A minibinder against the UPF0201 protein ENL91_03020

The surface covered by the binder was a patchwork of helices and loops on the UPF0201 protein ENL91_03020 from Candidatus Verstraetearchaeota, with nonpolar side chains set among charged ones. The 68-residue minibinder met it with an N-terminal loop and two helices. No binder here was made or tested; all structures and binding effects were predicted.

Target sequence, possibly one domain of the protein: MARVVVEAEVRSTEDEEKVARAVSNLTGTKPYRIVQRGQQRILVQEGDESMLVTLRQLLRRERILDAARKLMLRGVRGNQFTFYINKQVAYAGHVSFCMPEGESPLGPIKFTVETEDPKSFIDWLATRTVDGRPIDEVCQSGYPHSARSERPSRK

Starting binder: GEDDLFFFKNKKDYDEAKRQFKKTKKRTKKELKESDSEADKRYYRLKLKFIKILEKALKRYGKKHFNQ

Predicted starting complex, target first:
Amino acid sequence: MARVVVEAEVRSTEDEEKVARAVSNLTGTKPYRIVQRGQQRILVQEGDESMLVTLRQLLRRERILDAARKLMLRGVRGNQFTFYINKQVAYAGHVSFCMPEGESPLGPIKFTVETEDPKSFIDWLATRTVDGRPIDEVCQSGYPHSARSERPSRK
Amino acid sequence: GEDDLFFFKNKKDYDEAKRQFKKTKKRTKKELKESDSEADKRYYRLKLKFIKILEKALKRYGKKHFNQ
Repeated sequence: MARVVVEAEVRSTEDEEKVARAVSNLTGTKPYRIVQRGQQRILVQEGDESMLVTLRQLLRRERILDAARKLMLRGVRGNQFTFYINKQVAYAGHVSFCMPEGESPLGPIKFTVETEDPKSFIDWLATRTVDGRPIDEVCQSGYPHSARSERPSRK
Repeated sequence: GEDDLFFFKNKKDYDEAKRQFKKTKKRTKKELKESDSEADKRYYRLKLKFIKILEKALKRYGKKHFNQ
């Protein structure tokens, strides 16, 4: 079980629909809200771990599971972890992690995942590999959801 | 396409984005050089590829909007 919040600033010069598309490319989720945070408009999507299935597939397609795992583990604070993805790369349909500030020129896409066991959840989201192969395809581990399915949406 | 990736209010913001790309590219090259595993090397090569694509799009944006 996890609560997932995904946030991206919509700068005054940006097209809201394009920012929404960048976020949706990562989450597979279309509904969003715009909230005002001081002088910033923030596009927000909220939901459960189903919002991460698309990202999980993208990490495998791009073959960046090990790097993603390291970055996500660095973002663990108590019962949650955070990471940031380049908004422009996401709009193009790819994944590239970035720093919270100073790297993505119009702001990053921020993921916040709240779960009782962040390390176990990260084992599912950014599964470790052996010789470039995800271990959850072999040993039925790293899938934190109640269903015992060990495979991403390969169907 | 790629020209639609950037919208800057003014030249100041565009110039800041240029500085951020230069800094990020330098840092990413360092990370690649210091990587010990093939998985990390693959990631930083890919990241550098994206940085170069975005930098090219940024230059086209600047030429179009700020005569750079």

At the start, the binder's loop ran past target T13, K18, Q88 and Y91 to P105 and L106. Its first helix lay against the target loop from G102 to P105. Its second helix crossed target R63 to K70, H94 to F97, and Q88 and V89. Edits were made in pairs, each pair on the best design so far.

The first design, E2L with R42H, was predicted to leave the binder better able to bind than the starting sequence. In the loop, E2 had made no lasting contact, whereas leucine settled against target A92. On the second helix, R42 had held its positive charge close to target R63. Histidine, shorter and mostly neutral, stayed against R63 and hydrogen-bonded to the backbone of target E62 and R63. The new nonpolar contact and the relief of repulsion could each have helped. Both edits were carried forward.

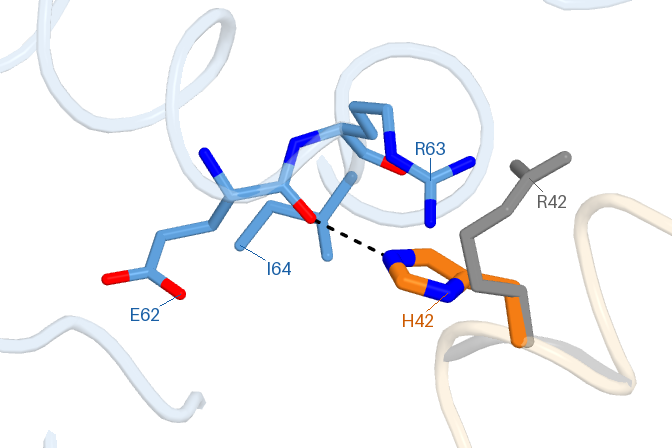
R42H beside target E62, R63 and I64, with the old side chain gray, the new one orange and target residues blue. The close-ups each come from a single predicted structure, whose polar contacts are dashed; a bond that most other predictions lack is treated as absent in the text.

Next came H42R with L54M, and against the best design so far the predicted binding was weaker. The restored arginine lost histidine's backbone hydrogen bonds and only grazed target R63, while binder L2 left target A92. On the second helix, M54 kept leucine's contact with target Q88 and added V89. The loss was consistent with histidine suiting position 42, though methionine may have shared the blame. Neither edit was kept.

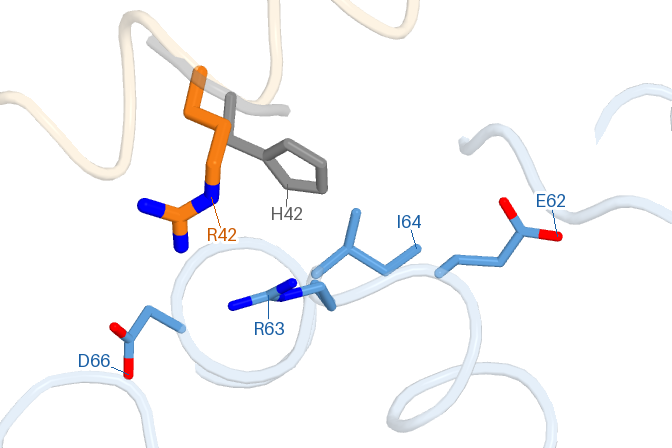
H42R near target E62, R63, I64 and D66.

The binder bearing L5M and F50L was expected to stick to the target less well than the best design so far. In the loop, M5 added target K18 to leucine's contacts with Q88 and Y91. On the second helix, F50 had spanned target V89, H94 and S96, and leucine no longer reached S96. A smaller side chain may have covered this patch too poorly. The pair was dropped.

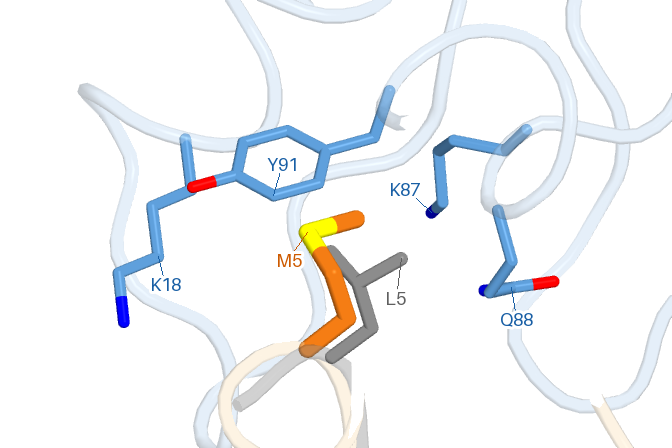
L5M among target K18, K87, Q88 and Y91.

With F7A and I53M, the modelled interface bound better. In the loop, A7 kept phenylalanine's backbone hydrogen bond and contact with target T13 and also touched E14, so the ring appeared dispensable. On the second helix, I53 had no steady partner, and methionine merely brushed target A92. Binder L54 also gained target V89. These small shifts did not clearly explain the gain, but both edits were carried forward.

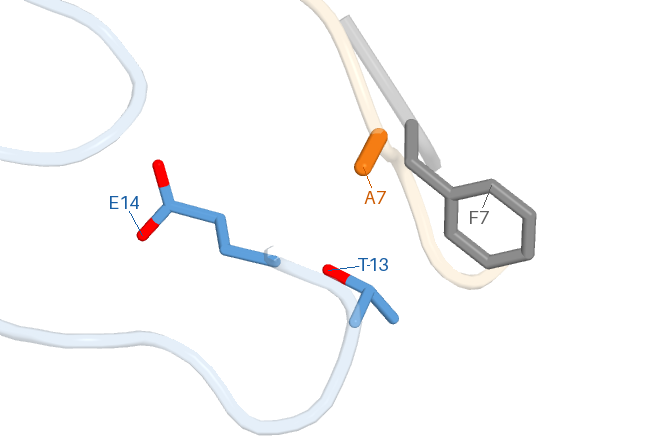
F7A next to target T13 and E14.

For D4L with A17F, predicted affinity fell relative to the best design so far. Loop residue D4 had held target K18 through a backbone hydrogen bond and a salt bridge; uncharged leucine kept only the former. On the first helix, F17 reached target S104 as well as alanine's partner P105, but binder F8 and F21 both lost P105. The added ring may have crowded its neighbours off the proline. Both edits were discarded.

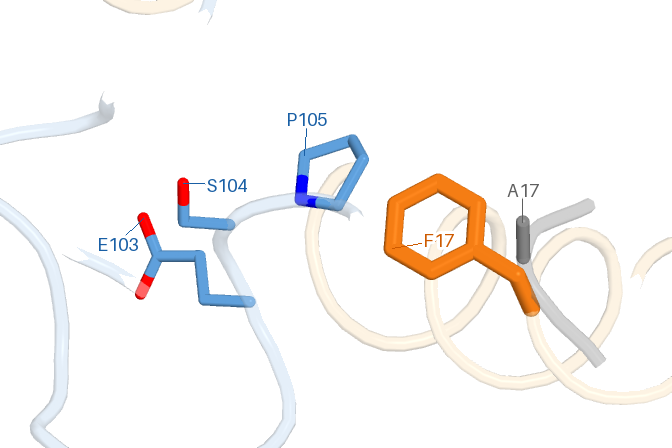
A17F against target E103, S104 and P105.

The next design carried L5Y and Q20S, and computed binding persisted about unchanged. Y5 retained leucine's contacts with target Q88 and Y91, extended to K18 and K87, and hydrogen-bonded to E14. On the first helix, serine exchanged glutamine's contact with target G102 for hydrogen bonds to the backbone of G102 and E103. The extra polar bonds may only have repaid the cost of shedding water. The best design so far stood.

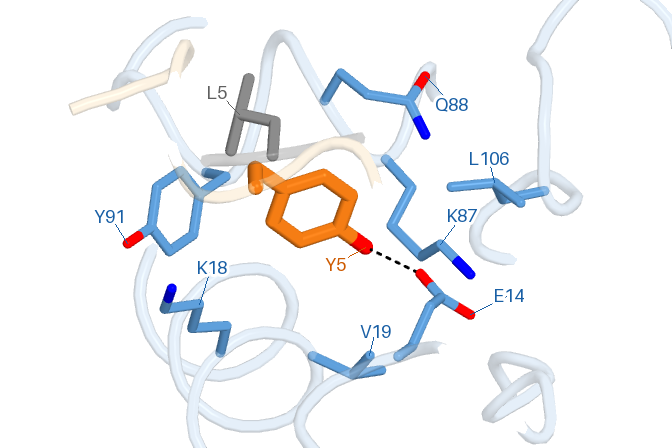
L5Y with target E14, K18, K87, Q88 and Y91 among its neighbours.

F8R with Y43L was predicted to leave the binder far less able to bind. Loop residue F8 had rested on target P105 and L106, a nonpolar pair ill suited to a charge, and arginine found no stable contact. On the second helix, L43 kept target I64 and A67 but lost tyrosine's contact and backbone hydrogen bond with F97. Binder A7 and K47 also lost their hydrogen bonds to the backbone of the interface, at target T13 and F97 respectively. Either aromatic residue, or both, may have been an anchor, and both were retained.

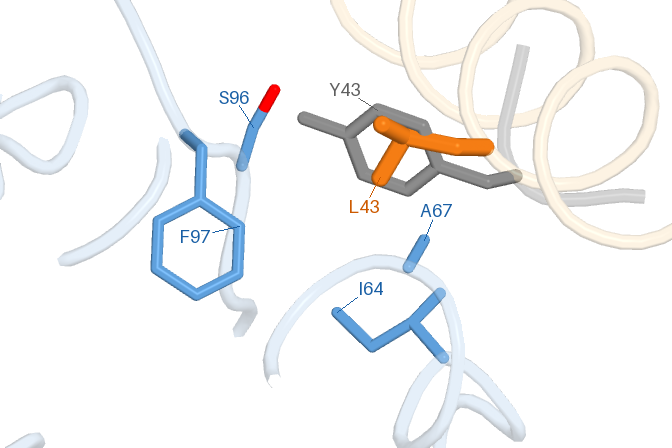
Y43L facing target I64, A67, S96 and F97.

Then came L5A with Q20M, and against the best design so far the predicted binding was tighter. A5 gave up leucine's contact with target Q88 and touched only Y91. M20 kept glutamine's contact with target G102 and added P105, whose ring offers a natural surface for a flexible, nonpolar side chain. That was a plausible source of the gain, although trimming position 5 may also have helped. Binder Y43 lost its hydrogen bond to target F97. Both edits were carried forward.

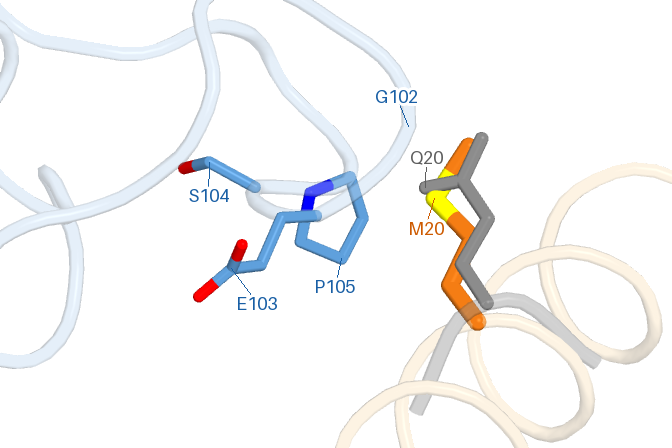
Q20M along target G102, E103, S104 and P105.

The binder bearing A5Y and K47S was expected to stick less well than the best design so far. Tyrosine again spread beyond target Y91 to K18, K87 and Q88 and hydrogen-bonded to E14. On the second helix, K47 had formed a salt bridge with target E103 and a hydrogen bond to the F97 backbone; serine replaced these with a hydrogen bond to S96. Tyrosine had earlier appeared in a neutral design, so the missing lysine was the likelier cause. Neither edit was kept.

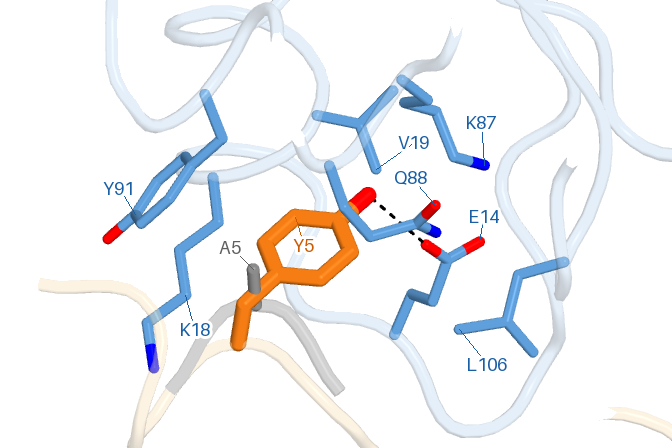
A5Y near target E14, K18, K87, Q88 and Y91.

With F6I and F8N, the modelled interface bound worse. I6 touched target Q88 as phenylalanine had. N8 kept target L106 and hydrogen-bonded to T13, but lost P105. The loop also lost the backbone hydrogen bonds from binder D4 to target K18 and from binder A7 to target T13. As with arginine, a polar residue at position 8 seemed a poor substitute for the ring. The pair was dropped.

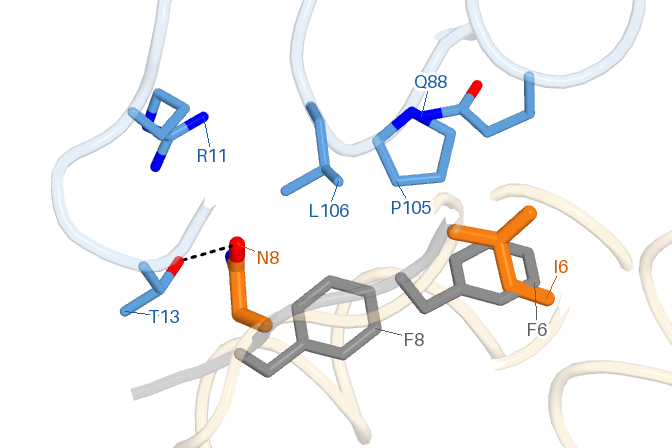
F8N and F6I with target R11, T13, Q88, P105 and L106.

For L2M with A17F, predicted affinity fell sharply. M2 kept leucine's contact with target A92 and added V89. F17 again added target S104, and binder F21 again lost P105. The repeat suggested that a ring at position 17 intruded on its neighbour's place, though the contacts did not account for so large a fall. Both edits were discarded.

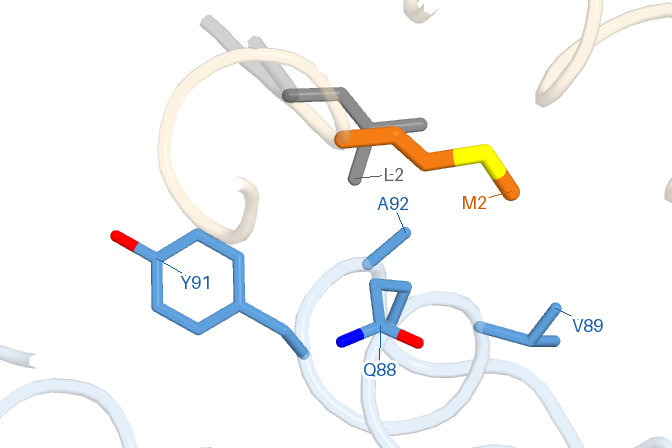
L2M beside target Q88, V89, Y91 and A92.

The following design carried A5L and L54V, and computed binding deteriorated. L5 touched target K18, K87 and Q88 in addition to alanine's Y91. The shorter V54 held target Q88 but lost V89. Binder L2 also moved off target A92, and binder R27 lost its salt bridge with target E103. Renewed bulk at position 5 or reduced reach at 54 could have been responsible. Neither edit was kept.

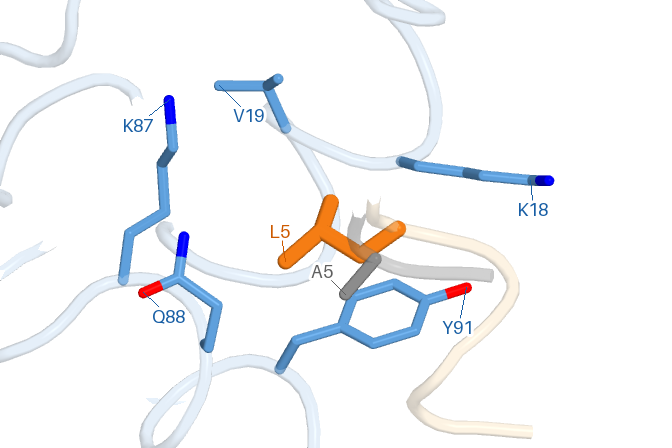
A5L among target K18, V19, K87, Q88 and Y91.

D40N with F50Y was predicted to leave the binder about as able to bind as the best design so far. On the second helix, asparagine gave up the salt bridge from D40 to target K70 and barely reached that lysine. Y50 kept target V89 and H94, traded S96 for E62, and hydrogen-bonded to E62 and H94. Either the salt bridge mattered little or tyrosine made up for it. The pair was not adopted.

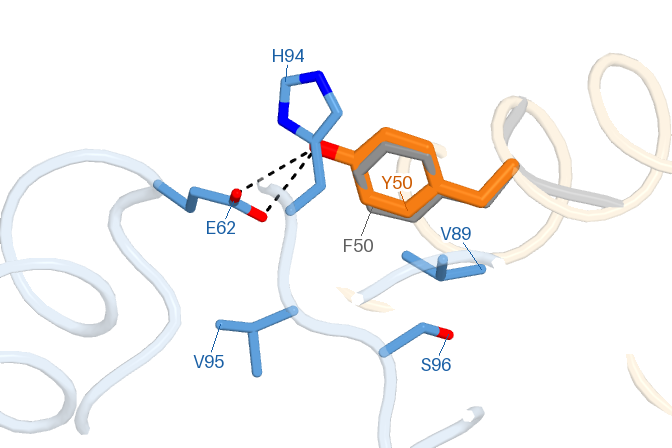
F50Y with target E62, V89, H94, V95 and S96.

Next, D40N was paired with F50I, and against the best design so far the predicted binding was weaker. N40 again only skimmed target K70. I50 touched target V89 and S96 but lost H94, and binder L46 and L54 lost target E62 and Q88, respectively. This design differed from the previous one only at position 50, so the predictions favoured tyrosine over isoleucine there, probably for its reach toward target H94 and E62. Both edits were dropped.

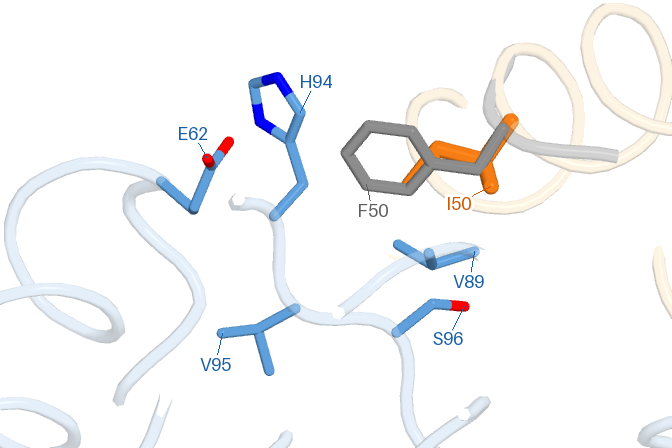
F50I near target E62, V89, H94, V95 and S96.

The binder bearing D4L and A39I was expected to stick far less well than the best design so far. L4 lost aspartate's backbone hydrogen bond to target K18 and made only glancing contact with K18, Q88 and Y91. On the second helix, I39 touched target D66 just as alanine had, placing more nonpolar bulk beside a charge. Binder F8 lost target P105. A displaced loop may have contributed, but the edits could not be separated. Neither was kept.

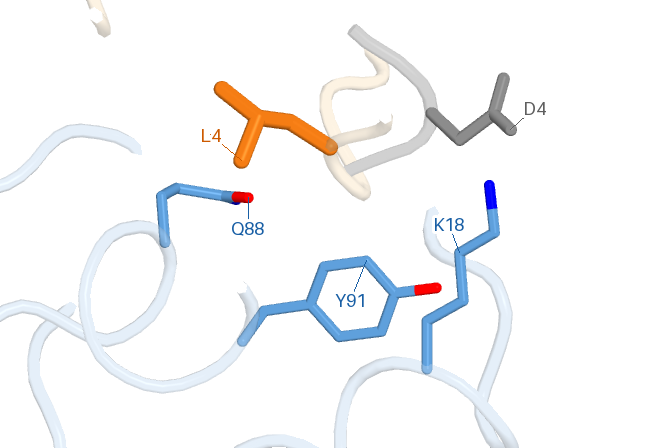
D4L beside target K18, Q88 and Y91.

With F6D and A17V, the modelled interface bound far worse. D6 left phenylalanine's partner, target Q88, and hydrogen-bonded to the backbone of target D15, bringing like charges together. Binder L2, D4 and A5 lost their respective holds on target A92, the K18 backbone and Y91. V17 still touched target P105, as alanine had. Disruption of the loop by aspartate was the more evident explanation, though valine could not be cleared. The pair was discarded.

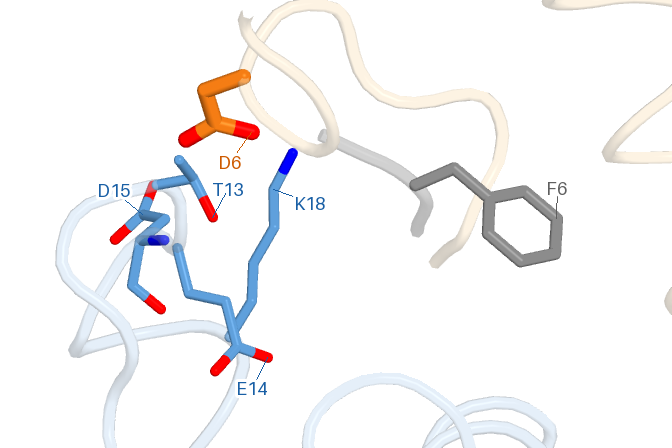
F6D near target T13, E14, D15 and K18, with the old binder laid onto the new pose.

For G1Q with R27Y, predicted affinity stayed about level. At the N-terminus, glutamine brushed target Y91 as lightly as glycine had. On the first helix, tyrosine lost the salt bridge from R27 to target E103 and found no lasting partner. That bridge appeared dispensable, perhaps because binder K47 also paired with E103. The best design so far stood.

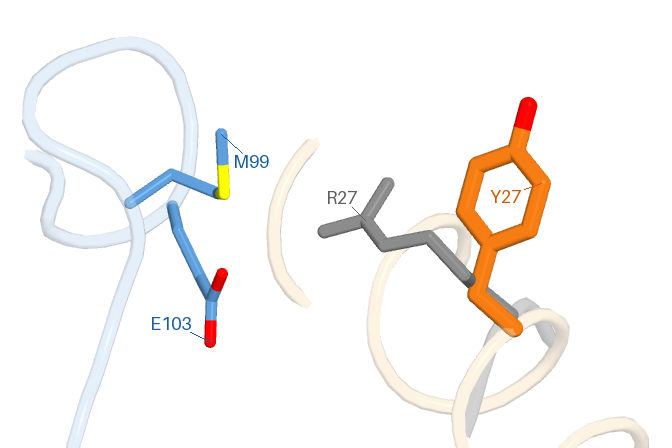
R27Y near target M99 and E103.

Another design carried F50R and L54Q, and computed binding persisted about unchanged. R50 kept target V89 and H94 and lost S96, while adding a salt bridge to E62 and a hydrogen bond to H94. Q54 kept target V89 and exchanged Q88 for a hydrogen bond to N86. Like tyrosine, arginine seemed long enough to cover the patch at position 50 and offer a polar tip to E62. The pair was not adopted.

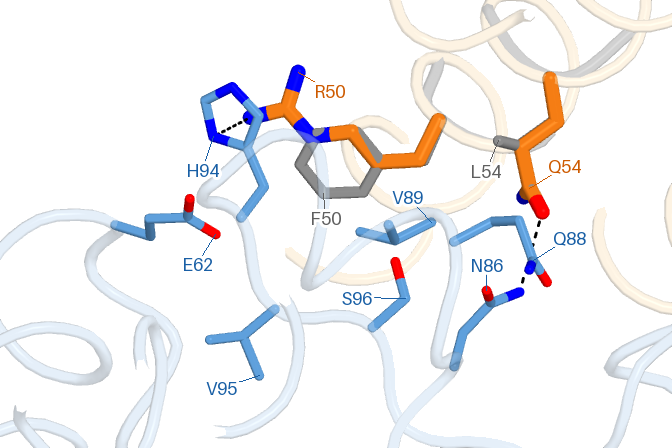
F50R and L54Q with target E62, N86, Q88, V89, H94 and S96.

T24Y with K47L was predicted to leave the binder less able to bind. On the first helix, Y24 kept threonine's contact with target E103, added C98, and hydrogen-bonded to S96 and the F97 backbone. L47 rested against target S96 but lost lysine's bonds to E103 and F97. As with serine at position 47, binder F50 lost target S96. Removing the lysine had again accompanied a setback, despite tyrosine's new contacts. Neither edit was kept.

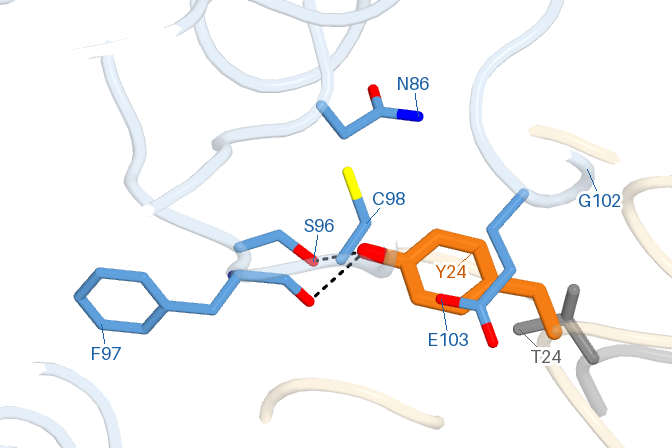
T24Y among target S96, F97, C98, G102 and E103.

The best design overall carried E2L, L5A, F7A, Q20M, R42H and I53M. It was predicted to bind far better than the start, and its interface was modelled with confidence.

Final binder: GLDDAFAFKNKKDYDEAKRMFKKTKKRTKKELKESDSEADKHYYRLKLKFIKMLEKALKRYGKKHFNQ

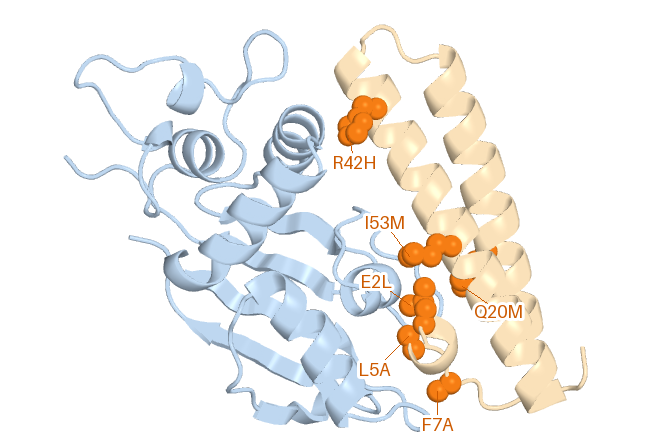
The final complex, with the target pale blue, the binder pale orange and the side chains changed from the start as orange spheres.

Taken together, the predictions favoured nonpolar cover around target P105 and L106, supplied by binder F8, M20 and F21, with alanine at 17 leaving them room. Along the loop they favoured leucine at 2 against target A92, aspartate at 4 by target K18, phenylalanine at 6 against target Q88, and alanines at 5 and 7, the latter holding target T13 through its backbone. On the second helix they favoured histidine at 42 beside target R63, tyrosine at 43 over target I64, A67 and F97, and lysine at 47 toward target E103 and the F97 backbone. Position 50 suited an aromatic or long side chain across target V89 and H94, with leucine at 54 nearby. The salt bridges from binder R27 and D40 looked negotiable.

The predictions argued against polar residues at binder position 8, an acid at 6, leucine at 4, added bulk at 17 or 39, arginine at 42, leucine at 43, loss of the lysine at 47, and leucine or isoleucine at 50. Because edits came in pairs, most of these preferences remained inferences. Extra contacts alone were a poor guide to predicted binding, particularly when they came at the expense of neighbouring residues or the loop's backbone hydrogen bonds.